Nanobody design against an ArnR1-like winged helix-turn-helix protein

The target was the ArnR1-like winged helix-turn-helix domain-containing protein from Ignisphaera aggregans.

Target sequence: MNRKRNKLLIVMDILETLSRESIAPTRLAIHVNMPYDRLINILRELESKGLIKIVDGSHSRSVVLTDKGLKLLEELRRIKNILSEYGLL

Starting nanobody, numbered sequentially along the chain: QVQLQESGGGLVQAGGSLRLSCAASGSGGRILVMGWYRQAPGKEREFVAGIDYEGSTKYADSVKGRFTISRDNDTVYLQMNSLKPEDTAVYYCAARLTVGDGDSTRGAYWGQGTQVTVSS

Backbone model:
Amino acid sequence: MNRKRNKLLIVMDILETLSRESIAPTRLAIHVNMPYDRLINILRELESKGLIKIVDGSHSRSVVLTDKGLKLLEELRRIKNILSEYGLL
Amino acid sequence: QVQLQESGGGLVQAGGSLRLSCAASGSGGRILVMGWYRQAPGKEREFVAGIDYEGSTKYADSVKGRFTISRDNDTVYLQMNSLKPEDTAVYYCAARLTVGDGDSTRGAYWGQGTQVTVSS
Repeated sequence: MNRKRNKLLIVMDILETLSRESIAPTRLAIHVNMPYDRLINILRELESKGLIKIVDGSHSRSVVLTDKGLKLLEELRRIKNILSEYGLL
Repeated sequence: QVQLQESGGGLVQAGGSLRLSCAASGSGGRILVMGWYRQAPGKEREFVAGIDYEGSTKYADSVKGRFTISRDNDTVYLQMNSLKPEDTAVYYCAARLTVGDGDSTRGAYWGQGTQVTVSS
């Protein structure tokens, strides 16, 4: 059974990935199984809220997590754990 | 995961200098911020200096003009000049995989620390 991921789960997947590594947007799109154009729109929204940063290098771009983004991820993990304790996940 | 190895601590007379080094290894991600903290006996750990991936630096007021932080890839240095007995502490290296203020400890990896003792 396939269910479309809601935005919360997509954002959490992005933040979890970035908590372990900085990554190019093209590789991140593959990692989270999303078309590039959709991912870029989400990333620009997250960057506008200060949750991530897109950094330009000499020859490539990478996506990195901010301290605020890590704080949000920690809260999301806590909520996920609570829901799991109640059998809602 | 990220492992940090400090070196360069020791005993020095007031007015002297020391250079601390810290090498990071074992990370799958880029180390975006590195820094130094210190903890004297009976006190809370306090920020000393930080440097980000762009080379932007931040210093605690108590060390400005005397300490210089620098970075070469995943190795961070702290040049400590004009040392005072008040600088006596265990100095900890810190590294983060996130961008932000140089004095943030959120998500930081820590070294085991190196003792600096400044005698009067």

All structures and binding effects described here were predicted by computation, and none was measured.

Candidate 1. The mutations p.Arg30Lys/p.Leu97Glu were made in the starting nanobody, whose Arg30 in CDR1 grazed target Ser22 and whose Leu97 in CDR3 lay lightly against target Ser19 and Leu65. The pair was expected to hurt binding, and the start remained the parent sequence. The variant could not be placed reliably on the target. A carboxylate may have been poorly accommodated where leucine had been, although the two mutations were not separated.

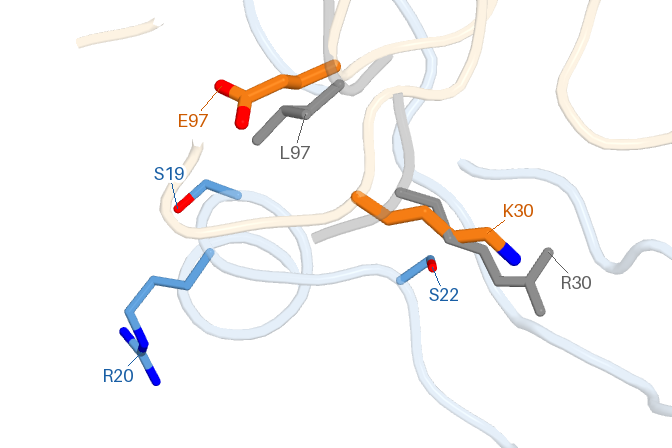
Close-up of p.Arg30Lys/p.Leu97Glu near target Ser19, Arg20 and Ser22, with old side chains in gray, new ones in orange and target residues in blue. Only one of the repeated predictions is pictured each time, with dashes for its possible hydrogen bonds; some don't hold up in repeat predictions, and the text doesn't count them.

Candidate 2. The single mutation p.Leu32Phe replaced a CDR1 leucine that rested on target Val64. It was expected to enhance affinity greatly, and the candidate became the parent sequence. The pose shifted, and Phe32 lay against target Ser22 and Val55 as well as Val64. The broad ring probably covered the two strand valines more fully than leucine could, burying more nonpolar surface.

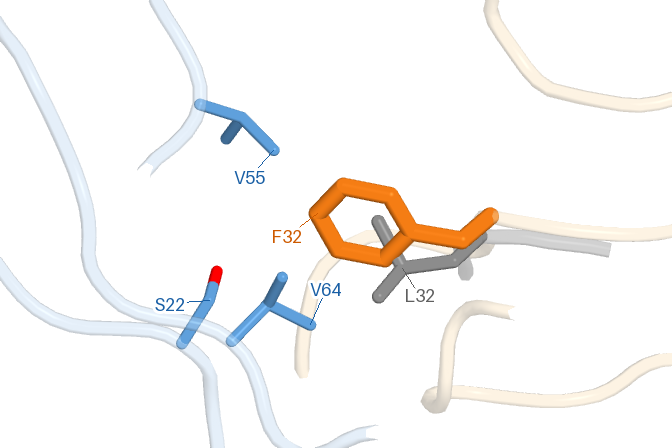
The p.Leu32Phe site with target Ser22, Val55 and Val64.

Candidate 3. In p.Tyr53Phe/p.Asp101Val, the nanobody lost a CDR2 tyrosine that leaned on target Val55 and a CDR3 aspartate that brushed target Asp67. The result was computed to be strongly unfavorable, so the parent sequence stood. Phe53 still met Val55, while Val101 had no lasting contact. These small differences did not explain the size of the loss.

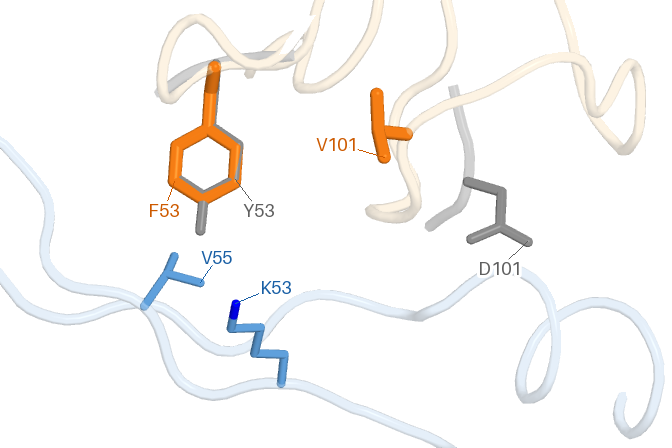
The mutations p.Tyr53Phe/p.Asp101Val, shown with target Lys53 and Val55.

Candidate 4. Next came p.Gly29Ala/p.Ser104Gly. Gly29 in CDR1 had only skimmed target Glu21, and Ser104 in CDR3 had formed a hydrogen bond with target Asp67. Together the mutations were expected to help, and both entered the parent sequence. Ala29 settled against Glu21, whereas Gly104 gave up the hydrogen bond. The added methyl group may have improved the fit against the target loop, or glycine may have relaxed CDR3; neither effect was isolated.

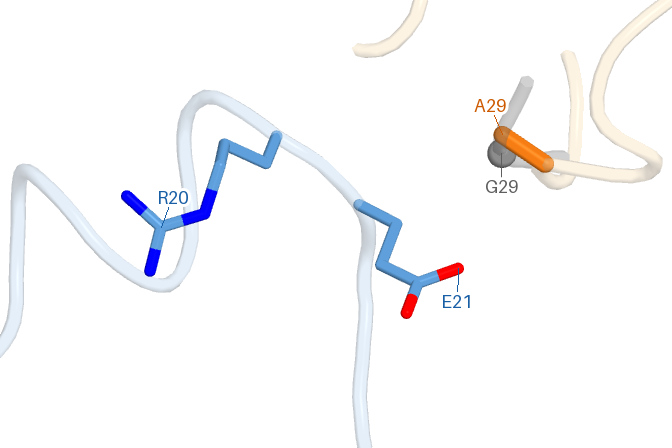
Position 29 after p.Gly29Ala, beside target Arg20 and Glu21.

Candidate 5. The pair p.Phe32Gly/p.Arg96Gln removed the ring covering target Ser22, Val55 and Val64, along with the CDR3 arginine that formed a salt bridge to target Asp67. Affinity was expected to fall sharply, and neither mutation was kept. No dependable binding arrangement emerged. Losing a hydrophobic anchor and a charge pair at once probably left too little to orient the nanobody.

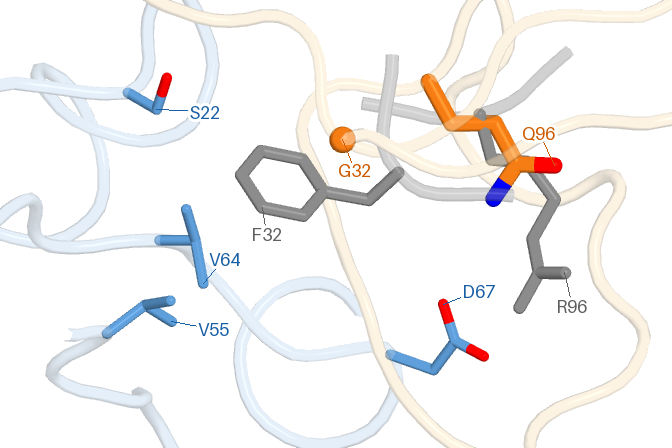
The mutations p.Phe32Gly/p.Arg96Gln with target Ser22, Val55, Val64 and Asp67.

Candidate 6. With p.Ala29Gly/p.Thr98Arg, the methyl group beside target Glu21 was removed and a central CDR3 residue was enlarged. Thr98 had nestled against target Leu65, Thr66 and Leu70 and made a hydrogen bond to Asp67. This combination was expected to hurt badly and was dropped. Its position on the target was uncertain. Since earlier designs had tolerated Gly29, the likelier cause was a long arginine in a site suited to compact threonine.

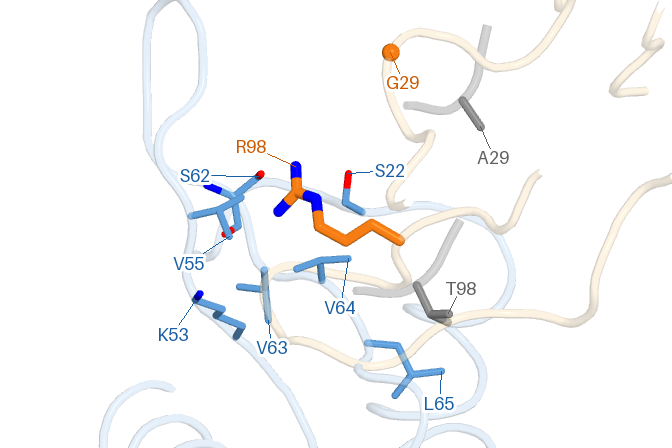
The p.Ala29Gly/p.Thr98Arg variant overlaid on the parent's pose, with target residues including Lys53, Val55, Val64 and Leu65.

Candidate 7. Both mutations of p.Arg96Lys/p.Gly102Leu lay in CDR3, where Arg96 paired with target Asp67 and Gly102 had no regular partner. They were computed to be favorable, and the candidate became the parent sequence. Lys96 preserved the salt bridge, and Leu102 stayed clear of the target. Nanobody Asp101 gained a backbone hydrogen bond to Asp67, though the two negative charges now sat close together. A subtle reshaping of the loop by either mutation could have accounted for the gain.

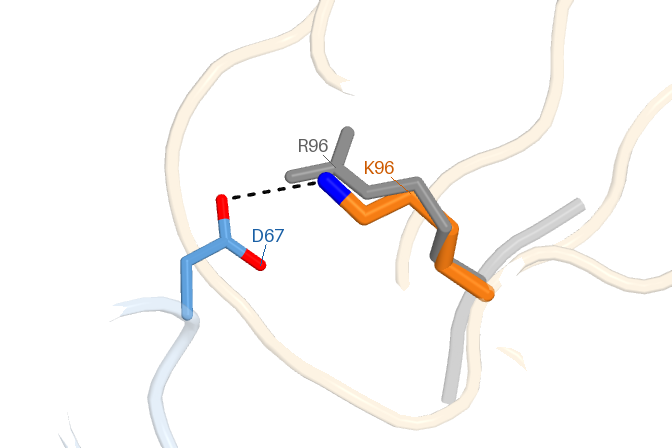
The p.Arg96Lys site and target Asp67.

Candidate 8. The mutations p.Phe32Glu/p.Lys96Arg replaced the ring over target Ser22, Val55 and Val64 and the lysine paired with target Asp67. They were expected to reduce affinity severely, leaving the parent sequence unchanged. Arg96 maintained the salt bridge, but Glu32 reached only Val64. Nanobody Tyr53 lost a hydrogen bond that it made to target Lys53 in the parent, and nanobody Val99 left target Thr66. Arginine had served at position 96 before, so a charge on the valine patch was probably the main liability.

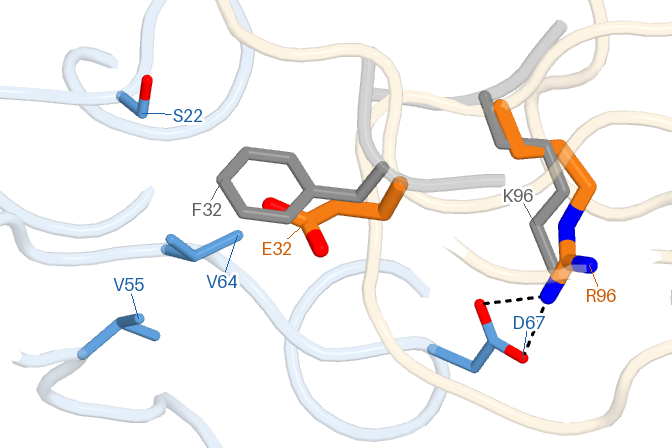
The mutations p.Phe32Glu/p.Lys96Arg among target Ser22, Val55, Val64 and Asp67.

Candidate 9. Two CDR3 contacts were altered in p.Thr98Asp/p.Arg106Gln. Thr98 had touched target Leu65 through Asp67 and Leu70, while Arg106 had run along target Leu70 and Lys71 to a salt bridge with Glu74. The pair was computed to be highly unfavorable and was discarded. The complex had no well-defined geometry. Asp98 would have brought a negative charge near Asp67, and Gln106 could not supply a positive one for Glu74, so both plausibly contributed.

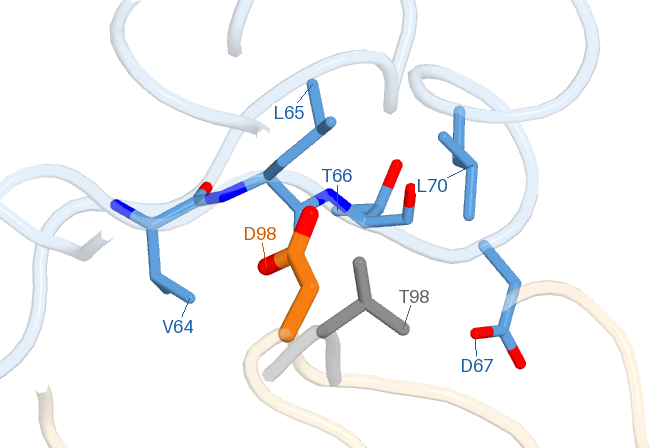
The p.Thr98Asp mutation overlaid on the parent's pose, with target Val64, Leu65, Thr66, Asp67 and Leu70.

Candidate 10. Before p.Tyr53Gly/p.Leu97Met, nanobody Tyr53 lay on target Val55 and shared a hydrogen bond with target Lys53. Leu97 made glancing contacts with target Ser19, Arg20, Val64 and Leu65. The mutations were expected to hurt considerably and were not adopted. Gly53 lost touch with the target, Met97 only grazed Leu65, and nanobody Phe32 came away from Val55. This suggested that the two aromatic rings had supported each other over that valine, although methionine may have shared the blame.

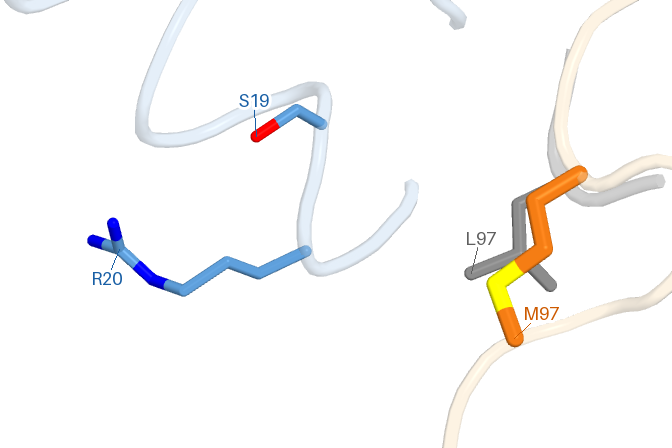
The p.Leu97Met site near target Ser19 and Arg20.

Candidate 11. The pair p.Phe32Ile/p.Thr98Arg changed the ring on target Ser22, Val55 and Val64 and the threonine bonded to target Asp67. A large reduction in affinity was expected, and the parent sequence was retained. Arg98 kept the threonine's packing partners and formed a salt bridge with Asp67, but Ile32 touched only Val64. Nanobody Tyr53 lost its bond to target Lys53, and nanobody Val99 slipped off Val64. The new charge pair apparently could not offset poorer coverage of the strands, and its bulk may have disturbed the loop.

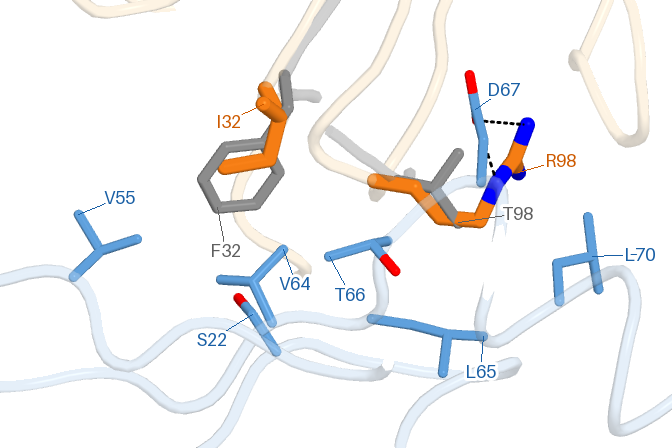
The mutations p.Phe32Ile/p.Thr98Arg with target Ser22, Val55, Val64 to Asp67, and Leu70.

Candidate 12. On its own, p.Ala29Arg lengthened the small CDR1 residue resting against target Glu21. It was computed to be unfavorable, so alanine stayed. Arg29 lay along target Arg20 and formed hydrogen bonds to the backbone of Ser19 and Arg20, instead of pairing with Glu21. Those bonds may not have repaid the cost of immobilizing a flexible, positive side chain beside another arginine.

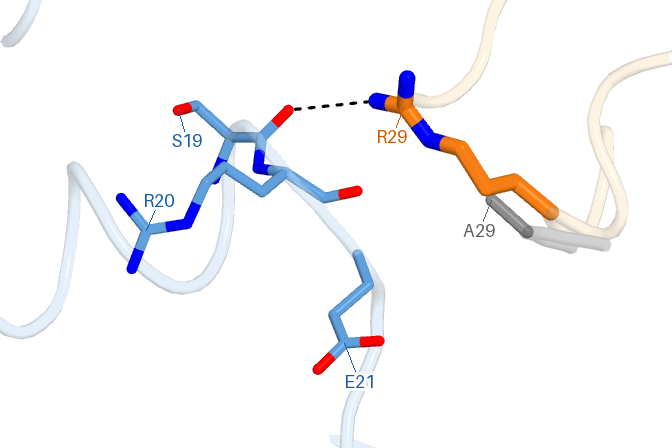
The p.Ala29Arg site with target Ser19, Arg20 and Glu21.

Candidate 13. Aromatic residues entered CDR1 and CDR3 through p.Arg30Phe/p.Gly100Tyr. In the parent sequence, Arg30 donated a hydrogen bond to the backbone of target Asp56, and Gly100 just reached target Asp67. The candidate was expected to hurt binding greatly and was set aside. No trustworthy placement was found. Phenylalanine could not reproduce the arginine's bond, and tyrosine may have crowded a turn that relied on glycine.

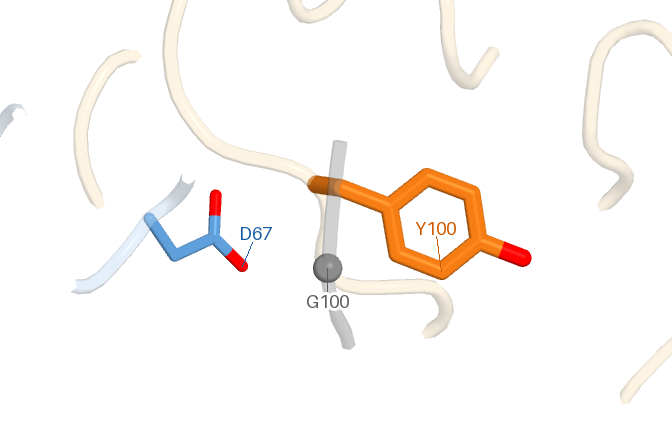
The p.Gly100Tyr mutation overlaid on the parent's pose, near target Asp67.

Candidate 14. In p.Leu97Phe/p.Arg106Asn, the first mutation replaced a leucine loosely touching target Ser19, Arg20, Val64 and Leu65, and the second replaced the arginine bridging to target Glu74. These were expected to reduce affinity and were not carried forward. Phe97 merely brushed Val64, and Asn106 had only faint contacts with target Asp67, Leu70, Lys71 and Glu74. Short, neutral asparagine probably could not match the arginine's reach along the helix, while the new ring added no firm packing.

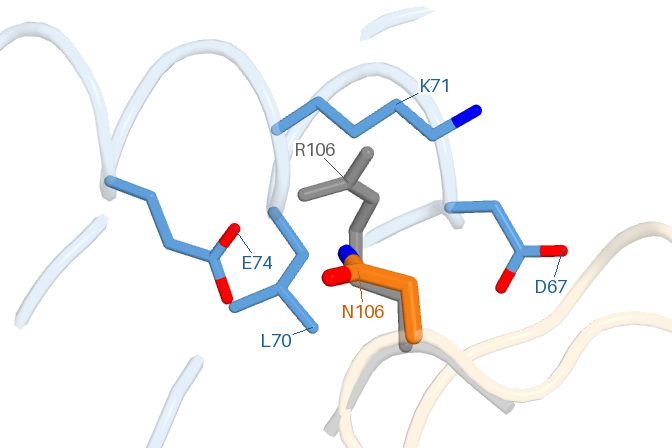
The p.Arg106Asn site beside target Asp67, Leu70, Lys71 and Glu74.

Candidate 15. The mutations p.Val33Thr/p.Gly104Ser affected a CDR1 residue and a CDR3 residue that both lacked persistent target contacts. They were computed to be roughly neutral, and the parent sequence stayed. Thr33 remained out of contact, and Ser104 approached target Asp67 without regaining its earlier hydrogen bond. Nanobody Tyr53 lost its bond to target Lys53, while nanobody Asp101 moved its charge away from Asp67. These shifts may have been minor or may have cancelled.

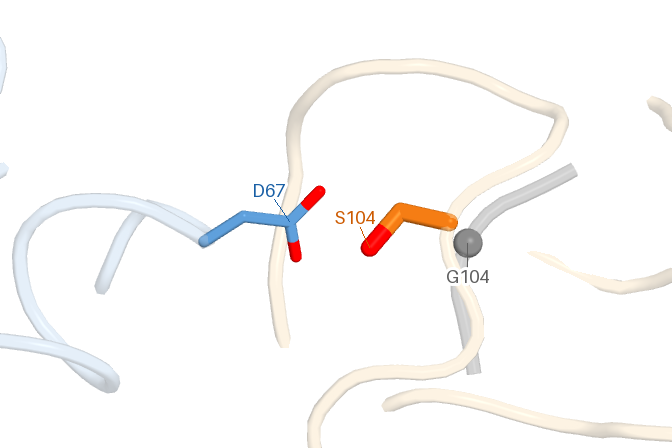
The p.Gly104Ser site and target Asp67.

Candidate 16. The lone mutation p.Lys96Tyr exchanged the CDR3 lysine that formed a salt bridge with target Asp67. It was computed to be very unfavorable, and lysine was kept. Tyr96 found no stable partner on the target. With nothing else mutated, this was the clearest indication that position 96 needed a positive charge facing Asp67, though the ring's bulk could also have mattered.

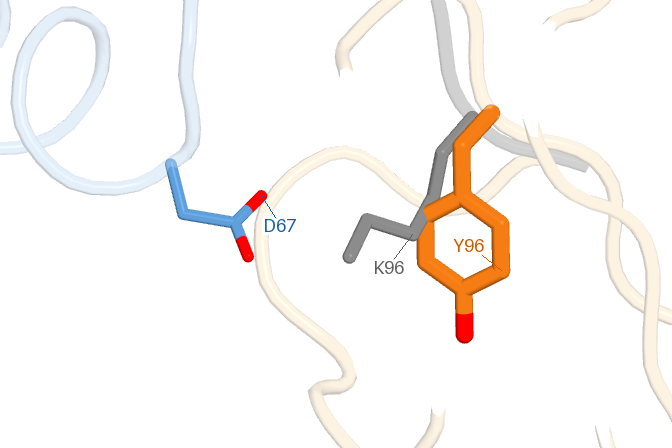
The p.Lys96Tyr site and target Asp67.

Candidate 17. Adjacent CDR3 residues changed in p.Gly100Tyr/p.Asp101Lys. Gly100 had grazed target Asp67, and Asp101 had made a backbone hydrogen bond to it despite their like charges. The pair was expected to hurt substantially and was rejected. The nanobody had no reliable orientation, even though lysine might have complemented Asp67. Both candidates containing Tyr100 behaved this way, which pointed toward a need for glycine without isolating it.

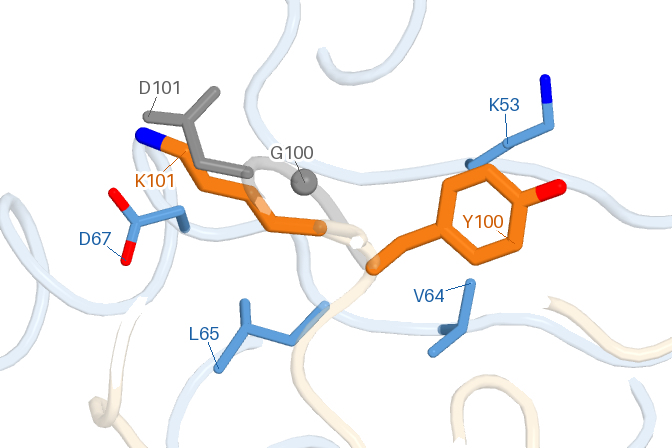
The mutations p.Gly100Tyr/p.Asp101Lys with target Lys53, Val64, Leu65 and Asp67.

Candidate 18. The mutation p.Phe32Tyr added a hydroxyl to the CDR1 ring lying across target Ser22, Val55 and Val64. It was expected to leave affinity about unchanged, and phenylalanine remained. Tyr32 formed a hydrogen bond with Ser22 and stayed against Ser22 and Val64, but no longer rested on Val55. The polar gain seemed to balance the lost packing.

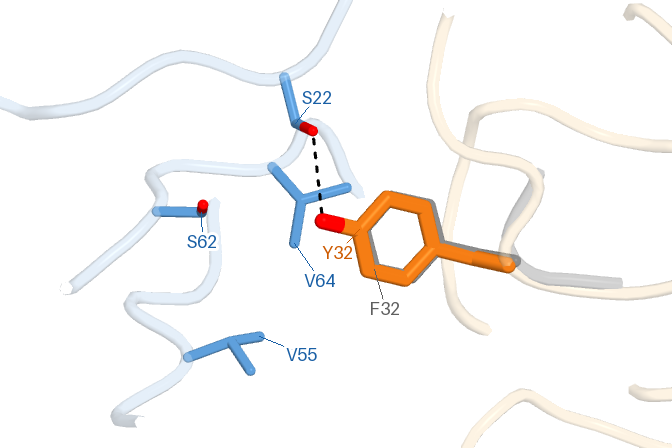
The p.Phe32Tyr site with target Ser22, Val55, Ser62 and Val64.

The best design overall was candidate 7, carrying p.Gly29Ala/p.Leu32Phe/p.Arg96Lys/p.Gly102Leu/p.Ser104Gly relative to the start. Its interface was modelled with confidence, and its predicted binding was far better than that of the starting nanobody.

Final sequence: QVQLQESGGGLVQAGGSLRLSCAASGSGARIFVMGWYRQAPGKEREFVAGIDYEGSTKYADSVKGRFTISRDNDTVYLQMNSLKPEDTAVYYCAAKLTVGDLDGTRGAYWGQGTQVTVSS

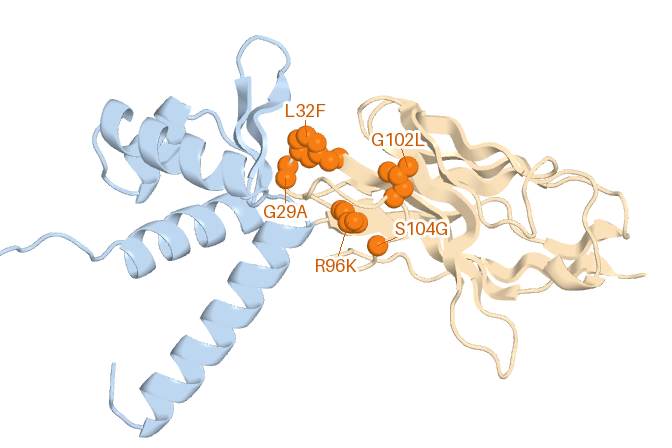
The whole final complex, with the target in pale blue, the nanobody in pale orange and side chains that differ from the start as orange spheres.

The predictions favored aromatic cover for the target's strand surface at Val55 and Val64. Phenylalanine or tyrosine suited nanobody position 32, with Tyr53 alongside on Val55. Leucine at 32 was much poorer, as were candidates with glycine, glutamate or isoleucine there. Elsewhere in CDR1, alanine was preferred to arginine at 29, and Arg30 supplied a bond to the backbone of target Asp56.

In CDR3, the predictions favored a positive residue at 96 for target Asp67 and arginine at 106 for target Glu74. Between them, compact Thr98 fitted against target Leu65, Thr66 and Leu70 while bonding to Asp67. Nanobody Val99, never mutated, contributed packing and backbone hydrogen bonds to target Leu65 and Asp67. Leu97, Gly100 and Asp101 appeared best left alone, although they were only ever changed in pairs of mutations. The features to avoid were charge on the valine patch, charged residues at 98, bulk at 100, and loss of either salt bridge.